Minibinder design against an actinomycete PadR-family protein

The site on this target, a PadR N-terminal domain-containing protein from Actinomycetes, posed a mixed chemical problem. A helical surface bearing tyrosines and small residues lay among arginines, so a binder had to cover nonpolar ground while also accommodating positive charge. All structures and binding outcomes described here were computed, and none was measured.

Target sequence: MMPIRKQSKARARQYPAGNVRHCRRVPVDSLHVKADALRGHLDALLLAVLEDCPRHGYAIIEALQVRSGGVLSLPTGTVYPALRRLERAGYVESTWSTVAGRERRTYQLTADGRKTLAAERSTWAEFITTIGAFLSPQPGH

Starting sequence of the 66-residue minibinder: PPPLSPEEAEAQARRDRATLRRLRRLEREFERETDPGERSEIVGEQIDILEEIDNNPSLLRRYLAQ

Computed backbone of the complex, before any changes:
């Protein structure tokens, strides 16, 4: 199986269901996806949260947290460099708007950003299908 | 570009340090704040400062050294 490198020693301690650990799945913990793995794809995740509507900075951070089930609880200092990278690449643009008398920077996808997001989705769909040929559970019996 | 005088360099260093202190302070405030409206204001100010850092080579160098 994949080397569980959660923390190298992989907490061999148990968190069992049914009294013995082993190989059962704890529903909340089974949603636990390594945050570092998701950070490696932060640029694509940013494109995805901007697909439906423009968002100001906090709305982006909140969308990452909600859609990841809480795994991506990122500080602004992590999210901003990725937004700037996407902006410099021409995939995201930002504008100022006034809301309740205050200036807010709002981010949205460009046409190239939407195209890149579509390509990223296709790549991930193929990857998931390929991996599934090896790791999907067998049906019932 | 002409070098800054010692007085100008020190004034710039003071401003740069103050900017980074404010950013760190905002990070702590965000962790404590629970109101969505206030959290949005804090993030907006953090983005303004990060943009200032991004556009200022001496400030960026100091920021990355921390």
């Amino acid at each position: 199986m994949m080397p569980i490198r959660k923390q190298s020693k992989a907490r061999a301690r148990q968190y069992p269901a049914g009294n013995v650990r082993h190989c059962r799945r704890v529903p909340v913990d089974s949603l636990h996806v390594k945050a570092d793995a998701l950070r490696g794809h932060l640029d694509a995740l940013l494109l995805a949260v901007l697909e439906d509507c423009p968002r100001h900075g906090y709305a982006i951070i909140e969308a990452l947290q909600v859609r990841s089930g809480g795994v991506l609880s990122l500080p602004t200092g992590t999210v901003y460099p990725a937004l700037r990278r996407l902006e410099r690449a021409g995939y995201v643009e930002s504008t100022w708007s006034t809301v309740a008398g205050r200036e807010r920077r709002t981010y949205q996808l460009t046409a190239d950003g939407r195209k890149t997001l579509a390509a990223e989705r296709s790549t991930w769909a193929e990857f998931i299908t390929t991996i599934g040929a090896f790791l999907s559970p067998q049906p019932g019996h | 570009p002409p070098p800054l005088s010692p007085e100008e360099a020190e004034a710039q260093a003071r401003r740069d340090r103050a900017t980074l202190r404010r950013l760190r302070r905002l990070e702590r405030e965000f962790e404590r704040e629970t109101d969505p409206g206030e959290r949005s204001e804090i993030v907006g100010e953090q983005i303004d400062i990060l943009e200032e850092i991004d556009n200022n080579p001496s400030l960026l160098r100091r920021y990355l050294a921390q």

The starting binder met the target mainly through its second helix. Binder Arg39, Ser40 and Val43, with Phe30 from the first helix, gathered around target Tyr58. Binder Gln46, Ile47 and Leu50 covered the region of target Thr76 and Tyr80, while binder Glu41, Glu51 and Asp54 paired with target arginines. Every substitution below was made in the binder and compared with the parent sequence, meaning the best design up to that point.

Trial 1. V43Q was predicted to be severely damaging. Binder Val43, in the second helix, had rested against target Gly57, Tyr58 and Ile61, and with glutamine there the complex could not be modelled reliably. A longer side chain ending in a polar amide was probably a poor match for this largely nonpolar patch.

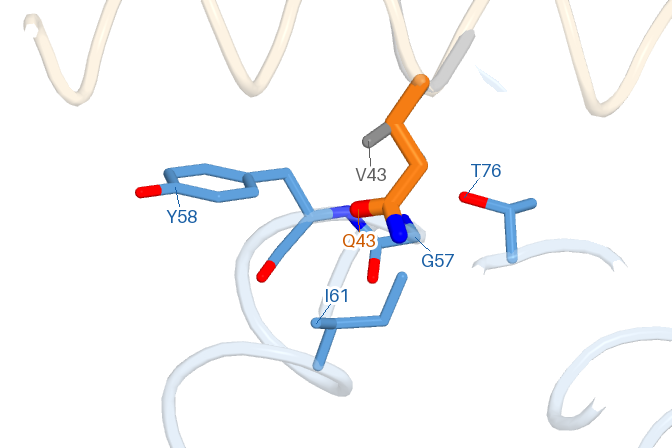
V43Q laid onto the parent pose beside target Gly57, Tyr58, Ile61 and Thr76, with the old side chain gray, the new one orange and target residues blue. Each close-up shows one of several predicted models, with close polar atoms joined by dashes; a bond that most other predictions lack is treated as absent in the text.

Trial 2. With V43Y, computed binding went down. The tyrosine kept valine's contacts and also reached target Thr76, but the binder shifted, and its Phe30 came against target Ile61. The ring may have been accommodated only by moving the helix from a better position. Valine was retained.

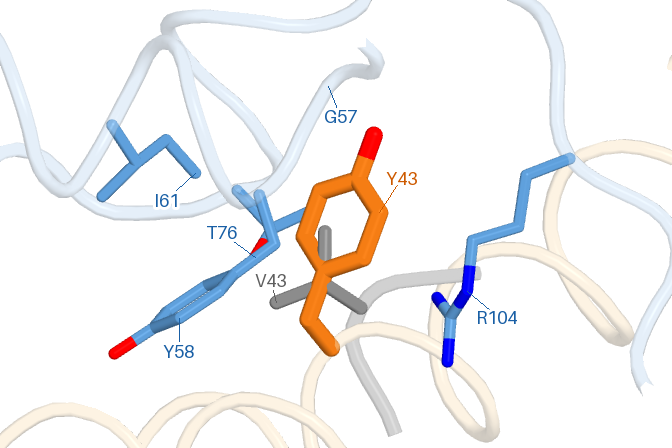
V43Y with target Gly57, Tyr58, Ile61, Thr76 and Arg104.

Trial 3. Q46T+E51F came out far behind in the prediction. In the parent, binder Gln46 had lain against target Thr76 and hydrogen-bonded to it, and binder Glu51 had formed a salt bridge with target Arg105. The variant yielded no dependable pose. Threonine may have been too short, and phenylalanine had no charge to offer, but their separate effects could not be told apart.

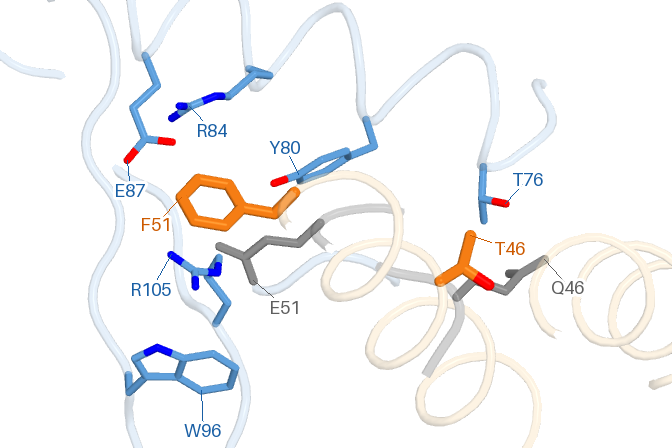
Q46T+E51F with target Thr76, Tyr80, Arg84, Glu87, Trp96 and Arg105.

Trial 4. Computed binding fell steeply with E41I+V43L. Isoleucine removed the carboxylate that had paired binder position 41 with Arg102 and Arg104 on the target's strands, while leucine lengthened the side chain facing target Gly57, Tyr58 and Ile61. The binder's placement became uncertain, and this trial alone could not show which substitution was responsible.

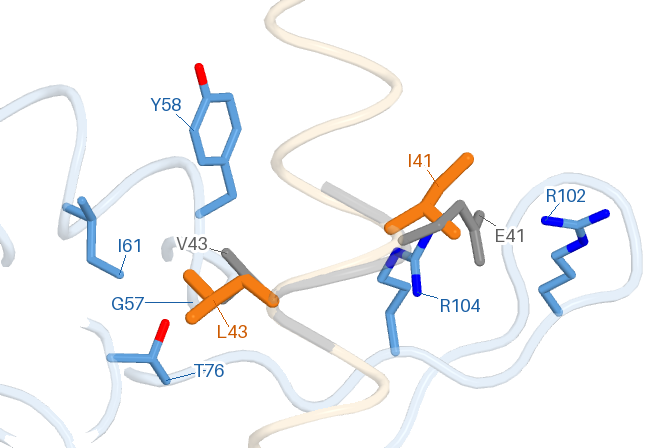
E41I+V43L laid onto the parent pose, with target Gly57, Tyr58, Ile61, Arg102 and Arg104.

Trial 5. E41W was predicted to be tolerated, with little change either way. Tryptophan gave up the salt bridges of binder Glu41 and instead lay against target Val99, Arg102 and Arg104. The pose moved, and binder Asp54 came into closer contact with target Arg84. Aromatic rings can associate favorably with arginine, which may have offset the lost charge. The parent sequence was kept.

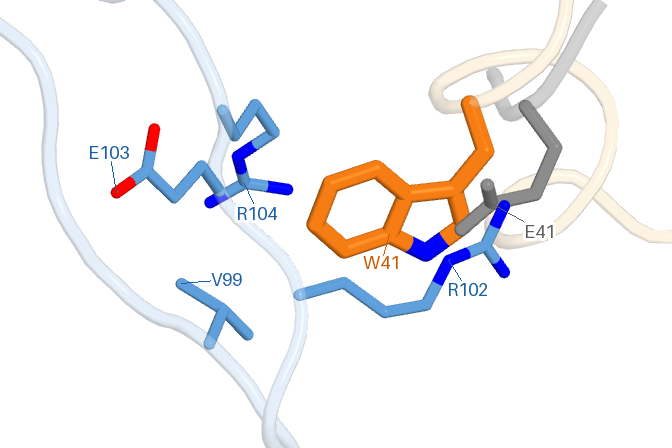
E41W with target Val99, Arg102, Glu103 and Arg104.

Trial 6. The pair E41I+V43I was predicted to be highly damaging, and no trustworthy pose emerged. Binder position 41 again lost its means of pairing with target Arg102 and Arg104, and position 43 grew by just one carbon beside target Tyr58. Because this trial shared E41I with trial 4, it could not establish whether isoleucine at 43 was harmful on its own.

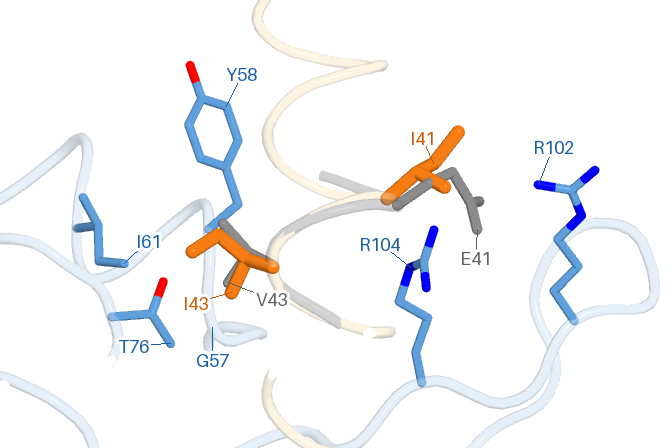
E41I+V43I laid onto the parent pose, with target Gly57, Tyr58, Ile61, Arg102 and Arg104.

Trial 7. Q46M sent computed binding sharply down. Methionine is about as long as glutamine but lacks the amide, so it was ill equipped to reproduce the hydrogen bond from binder Gln46 to target Thr76. The prediction no longer settled on a credible complex, suggesting that the polar end of this side chain mattered as well as its bulk.

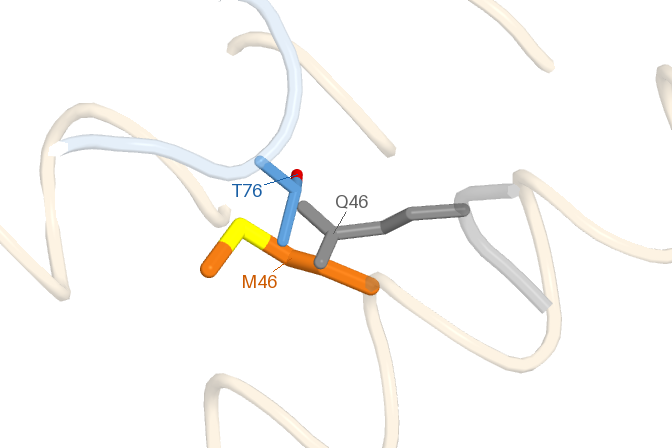
Q46M with target Thr76.

Trial 8. G44D was predicted to be advantageous. Binder Gly44, in the second helix, had made no lasting contact with the target, whereas aspartate formed a salt bridge with target Arg104. The gain plausibly came from putting a negative charge beside that arginine without sacrificing an existing side chain. This variant became the parent sequence.

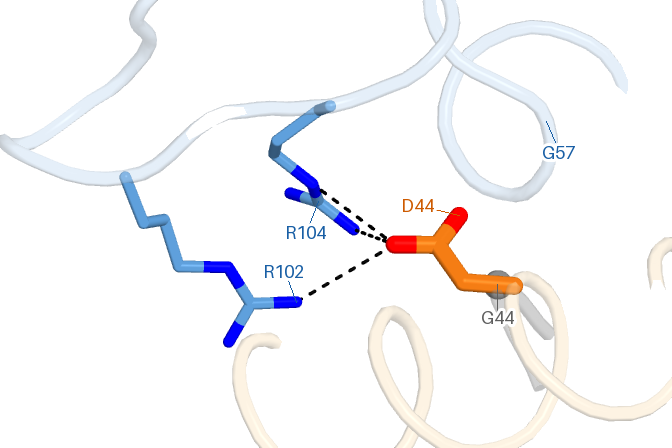
G44D with target Gly57, Arg102 and Arg104.

Trial 9. E51K finished far behind the new parent in the prediction. Binder Glu51 had paired with target Arg105. Lysine lay along target Tyr80 and Arg105 and found a salt bridge to target Glu87, but it also brought a positive charge close to Arg105. Binder Asp54 gained contact and a hydrogen bond with Tyr80, while binder Leu50 lost touch with target Thr76. Replacing attraction with repulsion probably outweighed the new interactions.

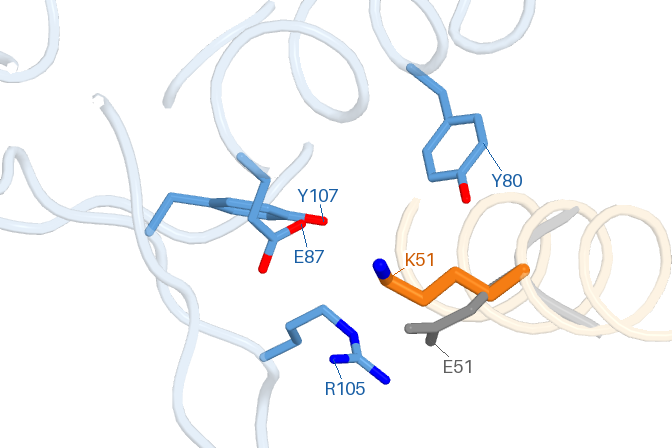
E51K, with the old binder laid onto the new pose, beside target Tyr80, Glu87, Arg105 and Tyr107.

Trial 10. For Q46R+Y63F, computed binding dropped a long way, and the complex had no well-defined pose. Arginine replaced the binder glutamine bonded to target Thr76, adding length and positive charge against an arginine-rich site. Binder Tyr63, in the third helix, had had no persistent target contact. That made Q46R the likelier cause, although it was not tested alone.

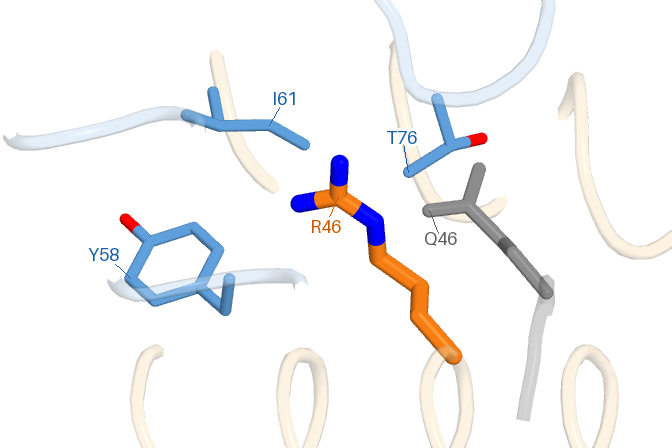
Q46R with target Tyr58, Ile61 and Thr76.

Trial 11. E41D came out ahead in the prediction and was carried forward alongside G44D. In the parent, which now held Asp44, binder Glu41 had paired only with target Arg102. The shorter aspartate engaged Arg104 as well, although binder Ser40 lost its contact with target Tyr58 and its hydrogen bond to Arg104. Aspartate may simply have fitted this spot better than glutamate, since the tryptophan variant had suggested that charge itself was dispensable.

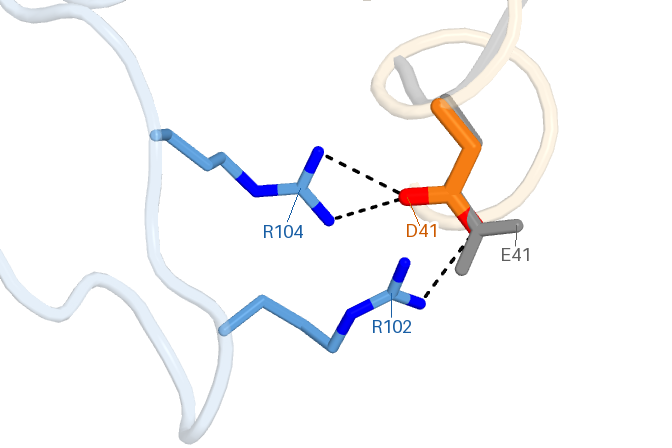
E41D with target Arg102 and Arg104.

Trial 12. Q46G was predicted to do heavy damage. With its side chain gone, binder position 46 lost the hydrogen bond to target Thr76 and only grazed that residue, and the binder shifted. Glycine also tends to destabilize helices. Taken with the methionine result, this pointed to a need for a polar group able to reach the threonine.

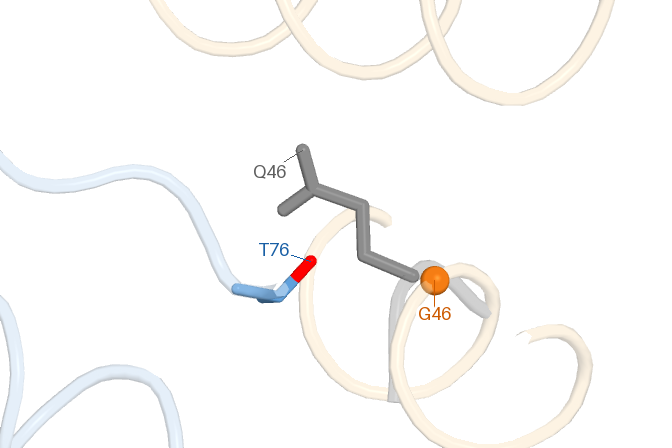
Q46G, with the old binder laid onto the new pose, beside target Thr76.

Trial 13. Computed binding went down steeply with S40Y. Binder Ser40 had hydrogen-bonded to His56, in a target loop. Tyrosine lost that bond and spread across target His56, Tyr58 and Arg104, and the pose changed. A large ring so close to the target probably displaced the helix, costing more than the added contact returned.

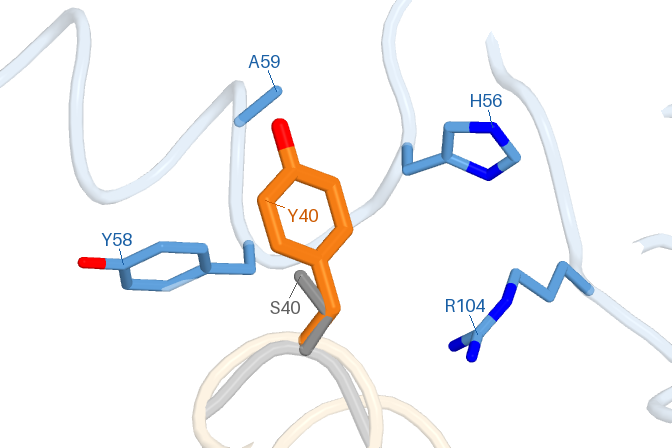
S40Y, with the old binder laid onto the new pose, beside target His56, Tyr58, Ala59 and Arg104.

Trial 14. P36G left computed binding essentially unchanged. Binder Pro36, early in the second helix, had only brushed target Tyr58, and glycine did the same. Farther along the helix, binder Asp54 lost its salt bridge to target Arg88 without evident cost. The position appeared peripheral, and the parent sequence stayed as it was.

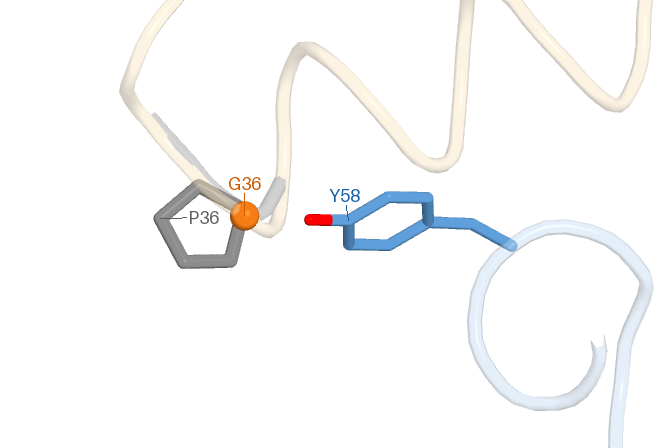
P36G, with the old binder laid onto the new pose, beside target Tyr58.

Trial 15. D44Q came out behind in the prediction. Glutamine still touched target Arg104 and hydrogen-bonded to the backbone of Arg105, but aspartate's salt bridge was gone and the pose shifted. Binder Ser40 exchanged target His56 for Tyr58 and Arg104, binder Asp41 settled against target Arg102, and binder Ile47 left target Thr76. With both glycine and glutamine trailing aspartate, negative charge seemed to be what position 44 contributed.

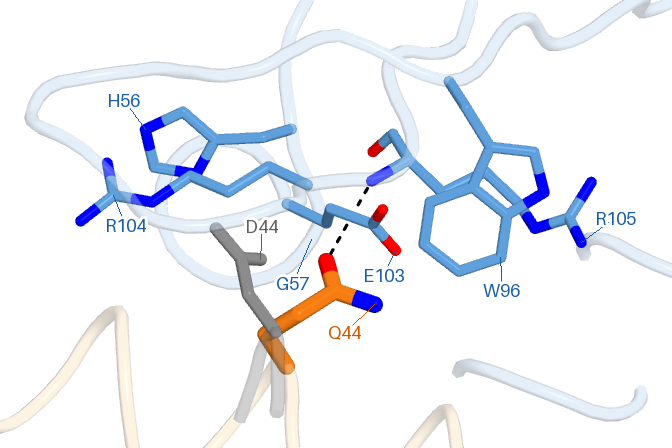
D44Q with target His56, Gly57, Trp96, Glu103, Arg104 and Arg105.

Trial 16. With Q46E+D54W, computed binding went up, and both substitutions entered the parent sequence. Binder Glu46 preserved glutamine's contact and hydrogen bond with target Thr76. Binder Asp54 had hydrogen-bonded to target Tyr80 and paired with Arg84 and Arg88. Tryptophan instead covered Tyr80, Pro81 and Arg84, with a backbone hydrogen bond to Arg84, and binder Asn55 also bonded to that arginine. Broader nonpolar contact and an acid suited to a basic site were both plausible contributors, but neither substitution was isolated.

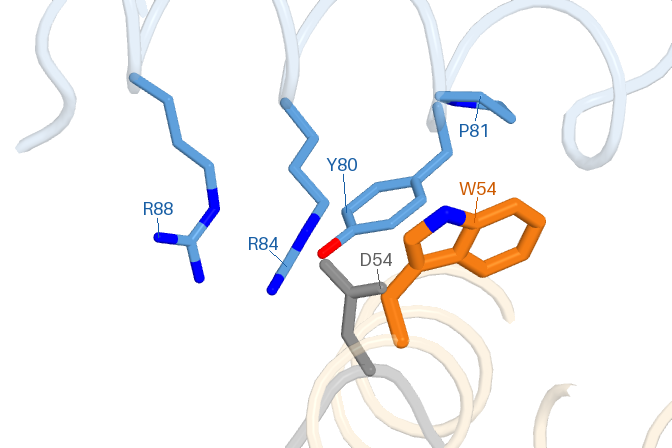
D54W with target Tyr80, Pro81, Arg84 and Arg88.

Trial 17. P36S was tolerated in the prediction, ending about level with the parent. Like proline and glycine before it, serine at binder position 36 made only glancing contact with target Tyr58, which probably explained the indifference. Proline was retained.

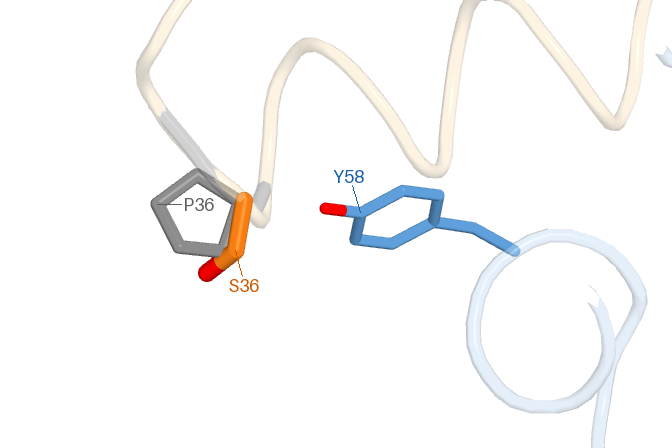
P36S, with the old binder laid onto the new pose, beside target Tyr58.

Trial 18. D41Y made no appreciable difference to computed binding and was not adopted. Tyrosine lay against target Arg102 and Arg104 in place of aspartate's salt bridges. Binder Ser40 moved its hydrogen bond from target His56 to Arg104, and binder Asp44 lost some contact with Arg104. As with tryptophan, an aromatic face seemed able to stand in for an acid here.

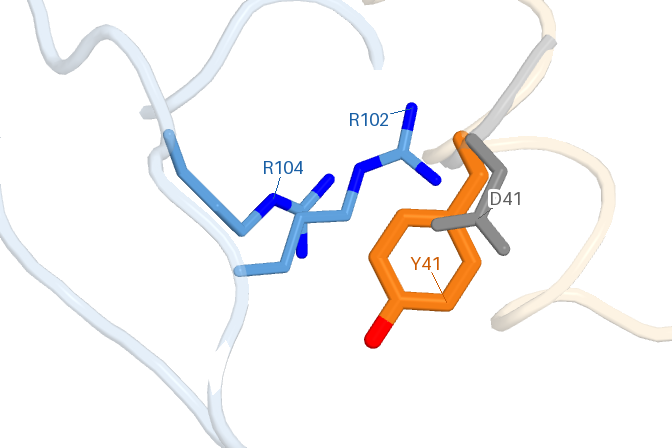
D41Y, with the old binder laid onto the new pose, beside target Arg102 and Arg104.

Trial 19. V43L on its own was predicted to be strongly damaging. Leucine kept valine's contacts with target Gly57, Tyr58 and Ile61 and extended to Thr76. Binder Ser40 gained a hydrogen bond to target Arg104 and Asp41 drew against Arg102, but binder Asp44 lost some contact with Arg104, and Trp54 lost its backbone hydrogen bond to target Arg84. The patch appeared to suit valine's compact shape, though the contacts did not explain why leucine cost more than the larger tyrosine had in an earlier parent.

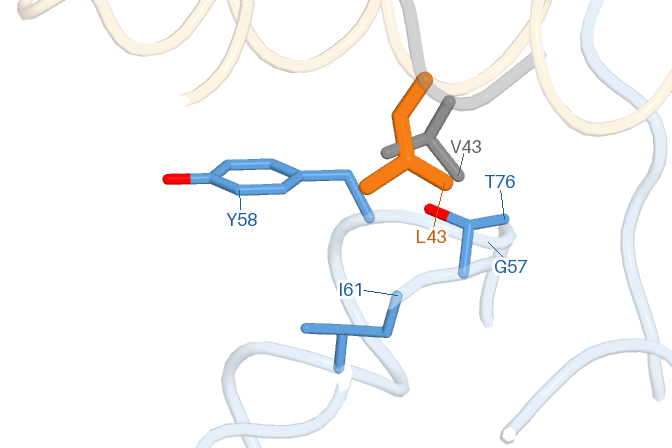
V43L with target Gly57, Tyr58, Ile61 and Thr76.

The best design was the one from trial 16, carrying E41D+G44D+Q46E+D54W. It came out far ahead of the starting binder in the prediction, and its interface was modelled with confidence.

Final sequence: PPPLSPEEAEAQARRDRATLRRLRRLEREFERETDPGERSDIVDEEIDILEEIWNNPSLLRRYLAQ

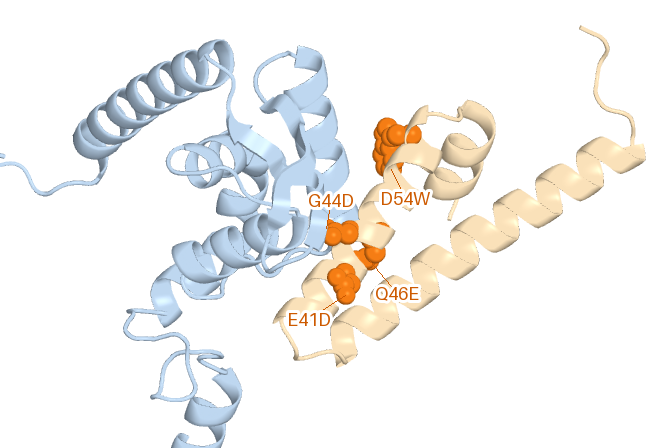
The final complex, with the target pale blue, the binder pale orange and the side chains that differ from the start shown as orange spheres.

The predictions favored a binder helix with a closely fitted center. Against target Gly57, Tyr58 and Ile61 they preferred valine at binder position 43, with a small serine at 40 beside target His56. Target Thr76 appeared to need a polar side chain of glutamine or glutamate length at binder position 46. Binder Phe30 and Arg39 also met target Tyr58, and Ile47 and Leu50 covered Thr76 and Tyr80, but these positions were never varied.

Toward the target's strands, the predictions favored acids at binder positions 44 and 51, facing Arg104 and Arg105. Position 41 was more permissive, accepting an acid, with aspartate ahead of glutamate, or an aromatic ring against Arg102 and Arg104. Tryptophan at binder position 54 suited target Tyr80, Pro81 and Arg84, with the caveat that it was tested only alongside Glu46. Position 36 mattered little among the residues tried.

The changes that the predictions disfavored were added bulk at binder positions 40 and 43, loss of the polar group at 46, loss of charge at 44 and reversal of charge at 51. Touching more of the target was no guarantee of better computed binding, and at positions 40 and 43 it accompanied a loss.